# Reading a Nanobody Interface on a Nudix Domain

A methionine stands exposed on a helix of the target, ringed by charged side chains. It offers a greasy foothold on an otherwise polar surface, and a good binder must serve both characters at once. The target is a Nudix hydrolase domain-containing protein from the Parcubacteria group; the binder is a nanobody, which grips through three loops, CDR1 to CDR3. Nothing here was tested at the bench: structures and outcomes alike are computed by a predictive model.

Target sequence: MENKVSAATFIIIRPDRTILMQKRDDGRGKKIPYPNKWCFPGGAKEDYDKNYVDCVIREAMEEYDLKLKKEDCRLIHVYSHDYTENDHVFLCQIDENQEPMIREGAGMEWMKINKIKKLGPGLAWVQNEIISELEKNLK

Starting nanobody sequence: QVQLVESGGGLVQAGGSLRLSCAASGIIDDILVEAWYRQDPGKQRALVARIIAPRFISYDDSVKGRFTISRDNAKNTVHLQMNSLKPEDTAVYYCNAYFYGSPPDYWGQGTQVTVSS

Here is the predicted structure of the unmutated complex.
Amino acid sequence: MENKVSAATFIIIRPDRTILMQKRDDGRGKKIPYPNKWCFPGGAKEDYDKNYVDCVIREAMEEYDLKLKKEDCRLIHVYSHDYTENDHVFLCQIDENQEPMIREGAGMEWMKINKIKKLGPGLAWVQNEIISELEKNLK
Amino acid sequence: QVQLVESGGGLVQAGGSLRLSCAASGIIDDILVEAWYRQDPGKQRALVARIIAPRFISYDDSVKGRFTISRDNAKNTVHLQMNSLKPEDTAVYYCNAYFYGSPPDYWGQGTQVTVSS
């Protein structure tokens, strides 16, 4: 029962409306879920995170060397899927001067929403719900 | 406002050890990152070691196995234990802190480390 993972997803957007996408690696000889697929950044909420926005800020620093401000991160959706529950999805604005540095994985790319929608089966997890909510918040 | 005060730099022979300390005072709630950087003349500061709260630690490859970053929560002090020092470790070392949701980085004034052969 209490084995499900609480998580946060953070959608990082620049003023030009490009969004950071992360490409999962191929497993380097091991089978992994969703190899070579694109996903939004995210991570598990840990007991030492005071709340979900603090989780986002910590994960952004750990995984990308990105400094996020709480006032620039807005909760846009909460949902459960596959192996997570209460995945809190934040839209986080960042200025163009920060360059992310991915610590692991196959890479990253800044994409406009229309390109993300065209990825289709190239997306990890079922991302349609996130994309729908994201479009509502971009209008 | 946060103030960072460094200590522990100095002159040491190659193979020796130094322990740098960075004491933080002021409004120190919600520290996310504490780090040590080094600066060579004419170059930008480069990351040496970092703690991301509560205990995610990372090191530059050149110091792995020789340097250890740690935090003394009771004294609000971060240490850099520098072992097996080499002449190429000679630099000015700065401590750095970054807070959740916060204003710009805070920096110490720097401490010189000189390693002689």
């Amino acid at each position: 029962m209490e084995n499900k993972v609480s998580a946060a997803t953070f959608i990082i957007i620049r003023p030009d409306r490009t969004i950071l996408m992360q490409k999962r690696d191929d497993g380097r000889g091991k089978k992994i879920p969703y190899p070579n697929k694109w996903c939004f950044p995210g991570g598990a909420k840990e007991d030492y995170d005071k709340n979900y926005v603090d989780c986002v800020i910590r994960e952004a620093m750990e995984e990308y060397d990105l400094k996020l401000k709480k006032e620039d991160c807005r909760l846009i959706h909460v949902y459960s899927h596959d192996y997570t529950e209460n995945d809190h999805v934040f839209l986080c604005q960042i200025d163009e001067n920060q360059e992310p540095m991915i610590r692991e994985g196959a890479g990253m790319e800044w994409m406009k929403i229309n390109k993300i929608k065209k990825l289709g089966p190239g997306l990890a997890w079922v991302q349609n719900e996130i994309i729908s909510e994201l479009e509502k918040n971009l209008k | 406002q946060v103030q960072l005060v460094e200590s522990g730099g100095g002159l040491v022979q190659a193979g020796g050890s130094l322990r740098l300390s960075c004491a933080a005072s002021g409004i120190i709630d919600d520290i996310l990152v504490e780090a040590w950087y080094r600066q060579d003349p004419g170059k930008q500061r480069a990351l040496v070691a970092r703690i991301i709260a509560p205990r995610f630690i990372s090191y530059d490859d050149s110091v792995k196995g020789r340097f250890t970053i740690s935090r003394d929560n009771a004294k609000n002090t971060v240490h850099l234990q520098m072992n097996s020092l080499k002449p190429e470790d000679t630099a000015v070392y700065y401590c750095n802190a970054y807070f959740y949701g916060s204003p710009p980085d805070y920096w110490g004034q720097g401490t010189q480390v000189t390693v002689s052969s």

Numbering runs sequentially along each chain. The methionine is target Met61. In the starting model, binder residues Leu32 and Val33 (CDR1), Ile52 (CDR2) and Tyr98 (CDR3) all pack against it. Around them, binder Asp30 pairs with target Lys50, Arg50 with Asp65, and Asp105 with Lys67. Binder Tyr100 lies over target Asp54 and Ile57.

Each variant is compared with the working design, the best found so far, and replaces it only if predicted to be better.

## 1. Threonine in place of Pro54

Pro54, in CDR2, packs on target Tyr48. The substitution exchanges a nonpolar ring for a small polar side chain.

With threonine in place of Pro54, the binder likely ranks above the working design, and the substitution is carried forward. Thr54 itself makes no steady contact. Nearby, binder Ala53 now meets target Arg58 and Arg55 meets Tyr48, while Tyr98 loses Met61. The neighbours' new contacts may make up for those lost.

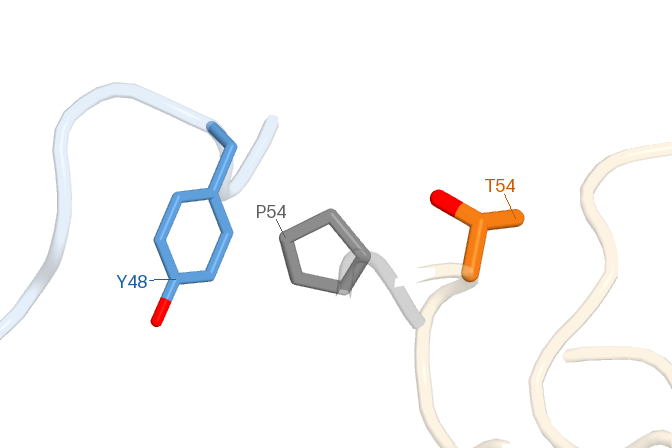
Threonine (orange) in place of binder Pro54 (gray), near target Tyr48 (blue). Dashes in these pictures mark polar contacts in a single prediction; some don't hold up in repeat predictions, and the text doesn't count them.

## 2. Phenylalanine in place of Tyr100

Tyr100, in CDR3, packs on target Asp54 and Ile57. Phenylalanine keeps the ring and drops the hydroxyl.

Introducing phenylalanine in place of Tyr100 is predicted to lower the binder's affinity for the target by a wide margin, so the working design stays. Yet Phe100 still covers Asp54 and Ile57 and adds Tyr48 and Arg58. The contacts do not explain the loss; the missing hydroxyl, a polar group in polar surroundings, is the likely culprit.

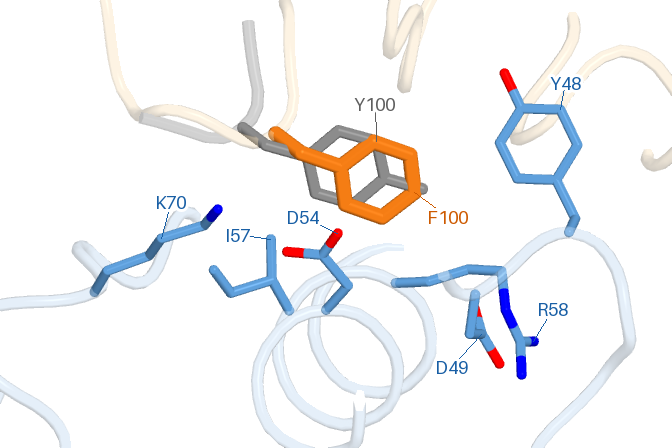
Phenylalanine in place of binder Tyr100, with target Tyr48, Asp49, Asp54, Ile57, Arg58 and Lys70.

## 3. Arginine in place of Tyr98

Tyr98, also in CDR3, rests on target Lys67 in the working design. Arginine replaces its aromatic ring with a long, positively charged chain.

The modelled effect of arginine in place of Tyr98 on target engagement is a large reduction relative to the working design, which is retained. The new side chain cannot be placed with confidence. Bringing a positive charge towards a lysine probably invites repulsion.

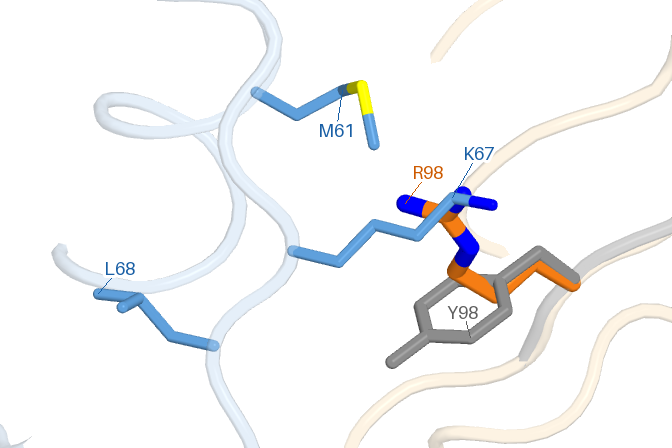
Arginine in place of binder Tyr98, laid onto the earlier design's pose, with target Met61, Lys67 and Leu68.

## 4. Serine in place of Tyr98

The same tyrosine, with its contact on target Lys67, now gives way to a small polar residue.

In summary, for serine in place of Tyr98, the direction of predicted binding is downward, and the variant is set aside. Ser98 has only a marginal contact with Lys67. Binder Leu32 gains target Ile57, but Pro103 loses Lys69. Serine is probably too small to replace the tyrosine's contact surface.

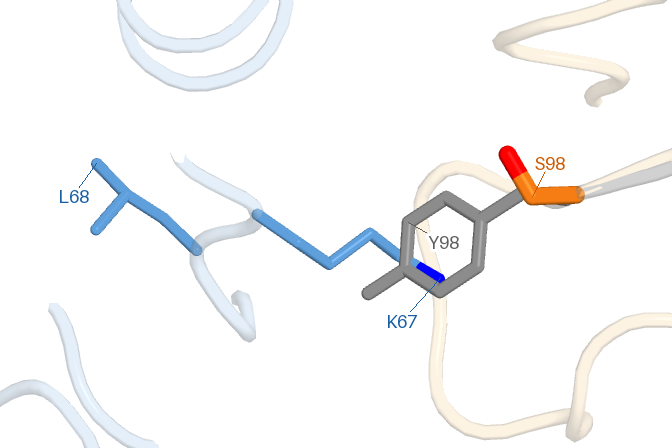
Serine in place of binder Tyr98, with target Lys67 and Leu68.

## 5. Glycine in place of Tyr98, with threonine in place of Gly101

Two CDR3 substitutions arrive together. Tyr98 packs on target Lys67; Gly101 makes only a glancing contact with Lys70.

Here's the takeaway for this pair: predicted binding deteriorates sharply, and the working design is unchanged. Neither new residue has a reliable position in the model. Glycine has no side chain with which to cover Lys67, a plausible part of the loss, but the two effects cannot be separated.

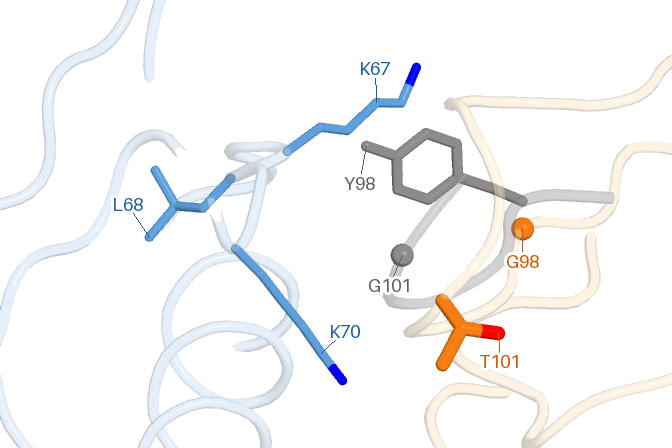
Glycine in place of binder Tyr98 and threonine in place of Gly101, with target Lys67, Leu68 and Lys70.

## 6. Leucine in place of Tyr100

Tyr100 still packs on target Asp54 and Ile57. Leucine is nonpolar, with neither ring nor hydroxyl.

With leucine in place of Tyr100, the binder likely ranks far below the working design, which remains in place. The model gives Leu100 no trustworthy placement. Leucine might suit Ile57, but it offers nothing polar beside charged Asp54, which may be why it falls short.

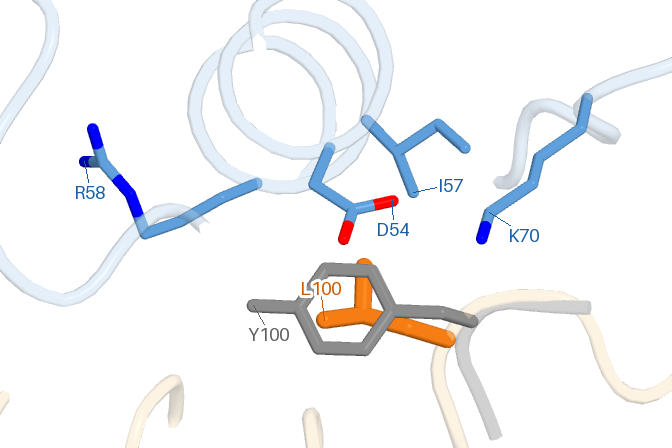
Leucine in place of binder Tyr100, with target Asp54, Ile57, Arg58 and Lys70.

## 7. Lysine in place of Val33, with leucine in place of Tyr100

Val33, in CDR1, packs on target Met61. Tyr100 covers Asp54 and Ile57, as before.

Introducing both substitutions is predicted to lower the binder's affinity for the target greatly, and neither is kept. Both new side chains are poorly defined in the model. Leucine at 100 was already predicted to be very harmful alone, so lysine's share remains unknown, although a charge is an unlikely partner for Met61.

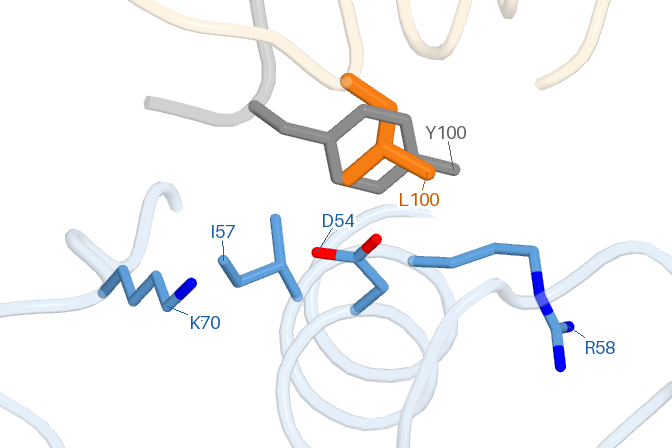
Leucine in place of binder Tyr100 in the double variant, with target Asp54, Ile57, Arg58 and Lys70.

## 8. Glutamate in place of Asp30, with threonine in place of Arg55

Asp30, in CDR1, forms a salt bridge with target Lys50 while sitting near like-charged Asp54. Arg55, in CDR2, packs on Tyr48.

Modelled target engagement is strongly reduced relative to the working design, which stands. Neither replacement is confidently positioned. Glutamate keeps the negative charge on a longer chain; threonine removes a positive charge and much of the bulk. Either change could be responsible, and the pair does not say which.

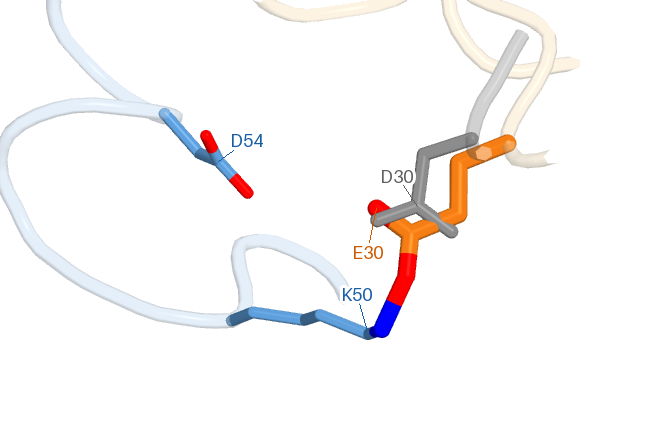
Glutamate in place of binder Asp30, with target Lys50 and Asp54.

## 9. Methionine in place of Ile52

Ile52, in CDR2, packs on target Met61 and Glu62. Both old and new residues are nonpolar.

In summary, for methionine in place of Ile52, the direction of predicted binding is steeply downward, and isoleucine stays. Met52 has no dependable pose. Since greasiness is retained, shape is the likelier issue: methionine is longer and more flexible than the compact, branched isoleucine.

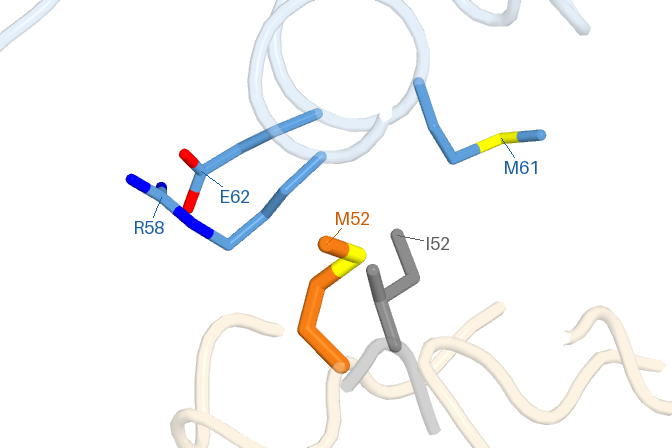
Methionine in place of binder Ile52, with target Arg58, Met61 and Glu62.

## 10. Tyrosine in place of Ala53, with lysine in place of Tyr100

Ala53, in CDR2, touches target Arg58. Tyr100 packs on Asp54 and Ile57.

Here's the takeaway for this pair: predicted binding deteriorates severely, and the working design carries on. Neither side chain is placed with confidence. Lysine could in principle attract Asp54, but it lacks the tyrosine's ring. The effect of the bulkier residue at 53 cannot be isolated.

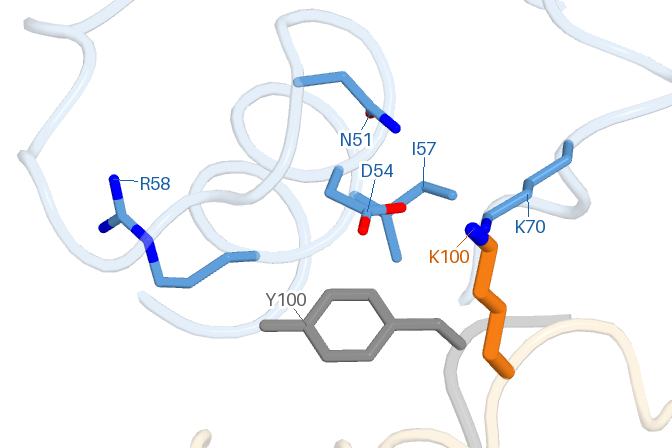
Lysine in place of binder Tyr100, laid onto the earlier design's pose, with target Asn51, Asp54, Ile57, Arg58 and Lys70.

## 11. Arginine in place of Tyr100

Here a positive charge replaces Tyr100 alone, over the same target residues, Asp54 and Ile57.

With arginine in place of Tyr100, the binder likely ranks far below the working design, which is kept. Arg100 has no confident position. Attraction to Asp54 apparently does not compensate for losing the tyrosine's combination of ring and hydroxyl.

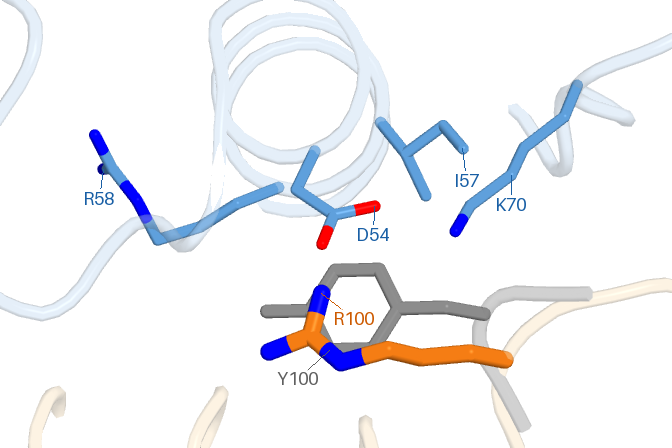
Arginine in place of binder Tyr100, with target Asp54, Ile57, Arg58 and Lys70.

## 12. Glutamate in place of Leu32

Leu32, in CDR1, packs on target Arg58 and Met61. Glutamate brings a negative charge that might, on paper, appeal to the arginine.

Introducing glutamate in place of Leu32 is predicted to lower the binder's affinity for the target drastically, so leucine remains. The model does not settle Glu32 into a clear pose. A charged group is probably a poor substitute for a nonpolar one against Met61.

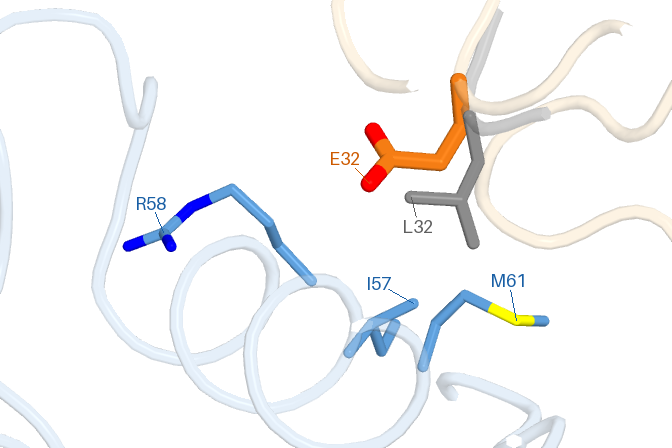
Glutamate in place of binder Leu32, laid onto the earlier design's pose, with target Ile57, Arg58 and Met61.

## 13. Arginine in place of Phe56

Phe56, in CDR2, packs on target Tyr48 and Glu62, setting a nonpolar ring beside an acid.

Modelled target engagement with arginine in place of Phe56 is improved relative to the working design, and the variant takes its place. Arg56 forms a salt bridge with Glu62 and a hydrogen bond to Tyr48, despite lying near like-charged Arg58. Binder Ala53 also gains contact with Tyr48. The opposite charge facing Glu62 probably accounts for much of the gain.

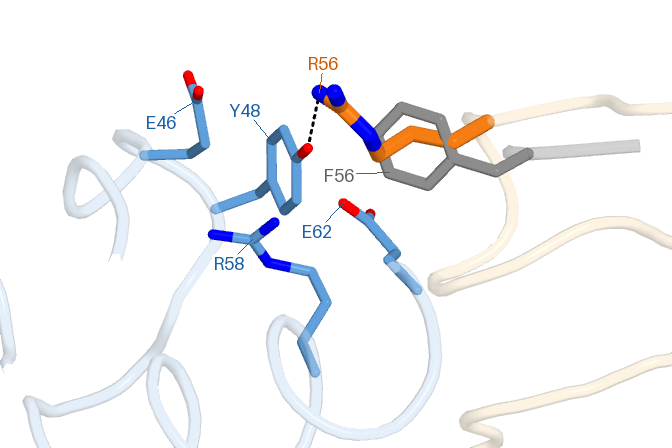
Arginine in place of binder Phe56, with target Glu46, Tyr48, Arg58 and Glu62.

## 14. Aspartate in place of Gly101, with threonine in place of Pro103

Both positions are in CDR3. Gly101 just grazes target Ile57, Lys70 and Glu71; Pro103 has no steady contact.

In summary, for this pair, the direction of predicted binding is upward, and both substitutions join the working design. Neither new residue makes a steady contact, so the contacts do not explain the gain. Aspartate's negative charge may be welcome near the target's lysines, but the two contributions are not separated.

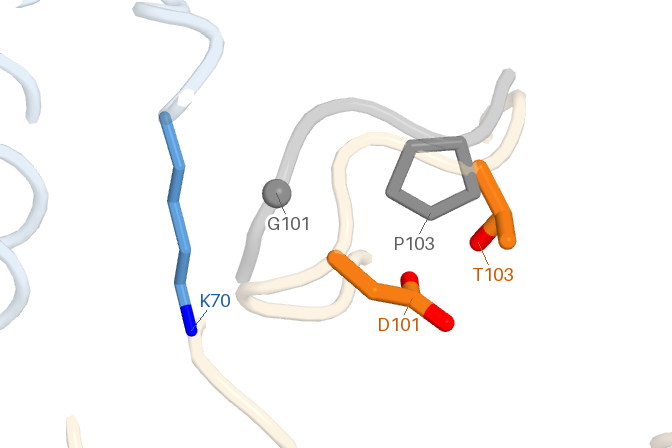
Aspartate in place of binder Gly101 and threonine in place of Pro103, with target Lys70.

## 15. Phenylalanine in place of Tyr98

Tyr98 now packs on target Met61 as well as Lys67. Phenylalanine removes only its hydroxyl.

Here's the takeaway for phenylalanine in place of Tyr98: predicted binding deteriorates, and tyrosine is retained. Phe98 packs on the same two residues, so the listed contacts reveal no cause. By elimination, the polar hydroxyl probably contributes something that they miss.

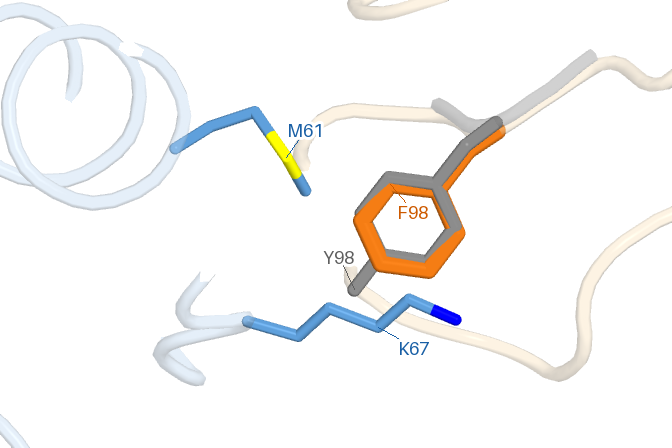
Phenylalanine in place of binder Tyr98, with target Met61 and Lys67.

## 16. Leucine in place of Phe99, with phenylalanine in place of Tyr100

Phe99, in CDR3, has no steady target contact. Its neighbour Tyr100 packs on target Asp54 and Ile57.

With both substitutions, the binder likely ranks below the working design, which is unchanged. Leu99 also makes no steady contact. Phe100 again reaches Tyr48 and Arg58 besides its old partners, and binder Arg55 gains a salt bridge with target Glu46, but Leu32 loses Met61. Losing the hydroxyl at 100 is again a likely factor; leucine's part is unresolved.

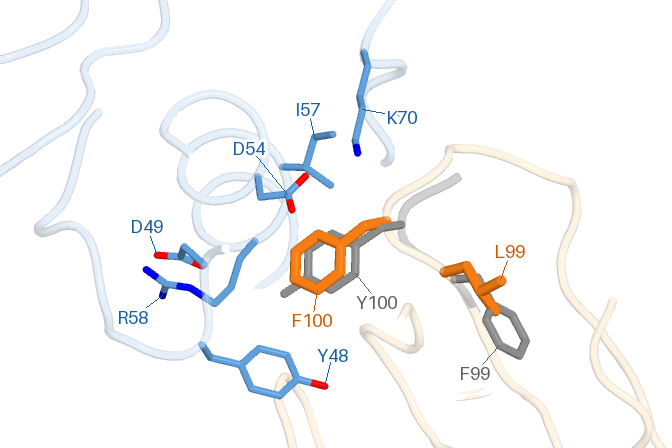
Leucine in place of binder Phe99 and phenylalanine in place of Tyr100, with target Tyr48, Asp49, Asp54, Ile57, Arg58 and Lys70.

## 17. Lysine in place of Ser58, with phenylalanine in place of Tyr98

Ser58, in CDR2, makes no steady contact; Tyr98 packs on target Met61 and Lys67.

Introducing both substitutions is predicted to lower the binder's affinity for the target by a large margin, and the working design stands. Lys58 still touches nothing steadily, and Phe98 keeps both partners. Binder Arg50 even moves away from like-charged Arg103. Phenylalanine at 98 was predicted to be harmful alone; lysine may add to that, but the contacts do not show how.

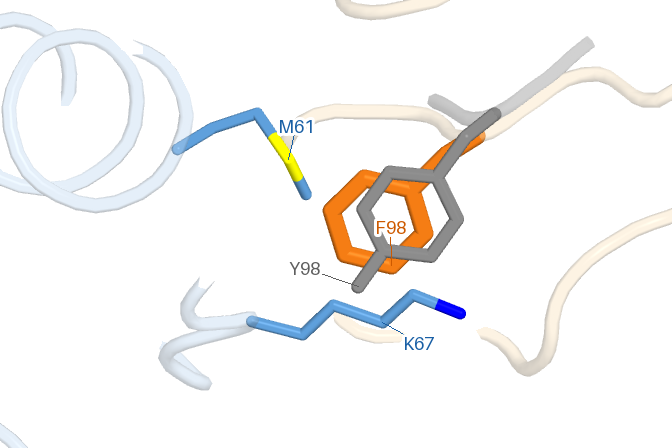
Phenylalanine in place of binder Tyr98 in the double variant, with target Met61 and Lys67.

## The final design

The best design overall is the variant from section 14. It carries Thr54, Arg56, Asp101 and Thr103, and is predicted to bind far better than the starting nanobody. Its modelled interface earns only moderate confidence.

Final nanobody sequence: QVQLVESGGGLVQAGGSLRLSCAASGIIDDILVEAWYRQDPGKQRALVARIIATRRISYDDSVKGRFTISRDNAKNTVHLQMNSLKPEDTAVYYCNAYFYDSTPDYWGQGTQVTVSS

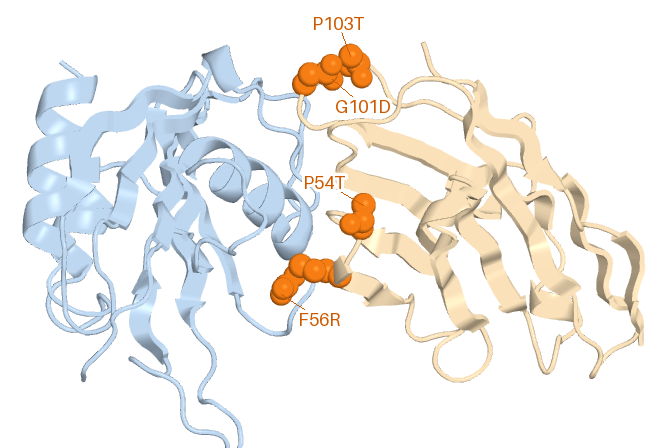
The whole final complex, with the target in pale blue, the binder in pale orange, and side chains that differ from the start as orange spheres.

## What this target wants from a binder

The predictions favor a nonpolar core over target Met61, built from binder Leu32, Val33 and Ile52. A charge at 32 is predicted to be very harmful, and even nonpolar methionine fails at 52. The evidence at 33 is weaker, because lysine was tried there only alongside a damaging partner.

Tyrosine is favored at both 98 and 100. At 98, arginine, serine and phenylalanine are each predicted to be worse alone; at 100, so are phenylalanine, leucine and arginine. Ring and hydroxyl both seem to matter, so neither a plain ring nor a bare charge is a safe replacement.

Around this core, charges should complement the target. Arginine at 56 suits Glu62, and the modelled pairs of Asp30 with Lys50, Arg50 with Asp65 and Asp105 with Lys67 are worth preserving, though none was tested by a substitution of its own. Threonine is favored over proline at 54. Aspartate at 101 and threonine at 103 are favored only as a pair. Above all, avoid positive charge at 98, beside Lys67, and do not take a fuller set of contacts as proof of a better binder: phenylalanine at 100 gains contacts and is still predicted to lose.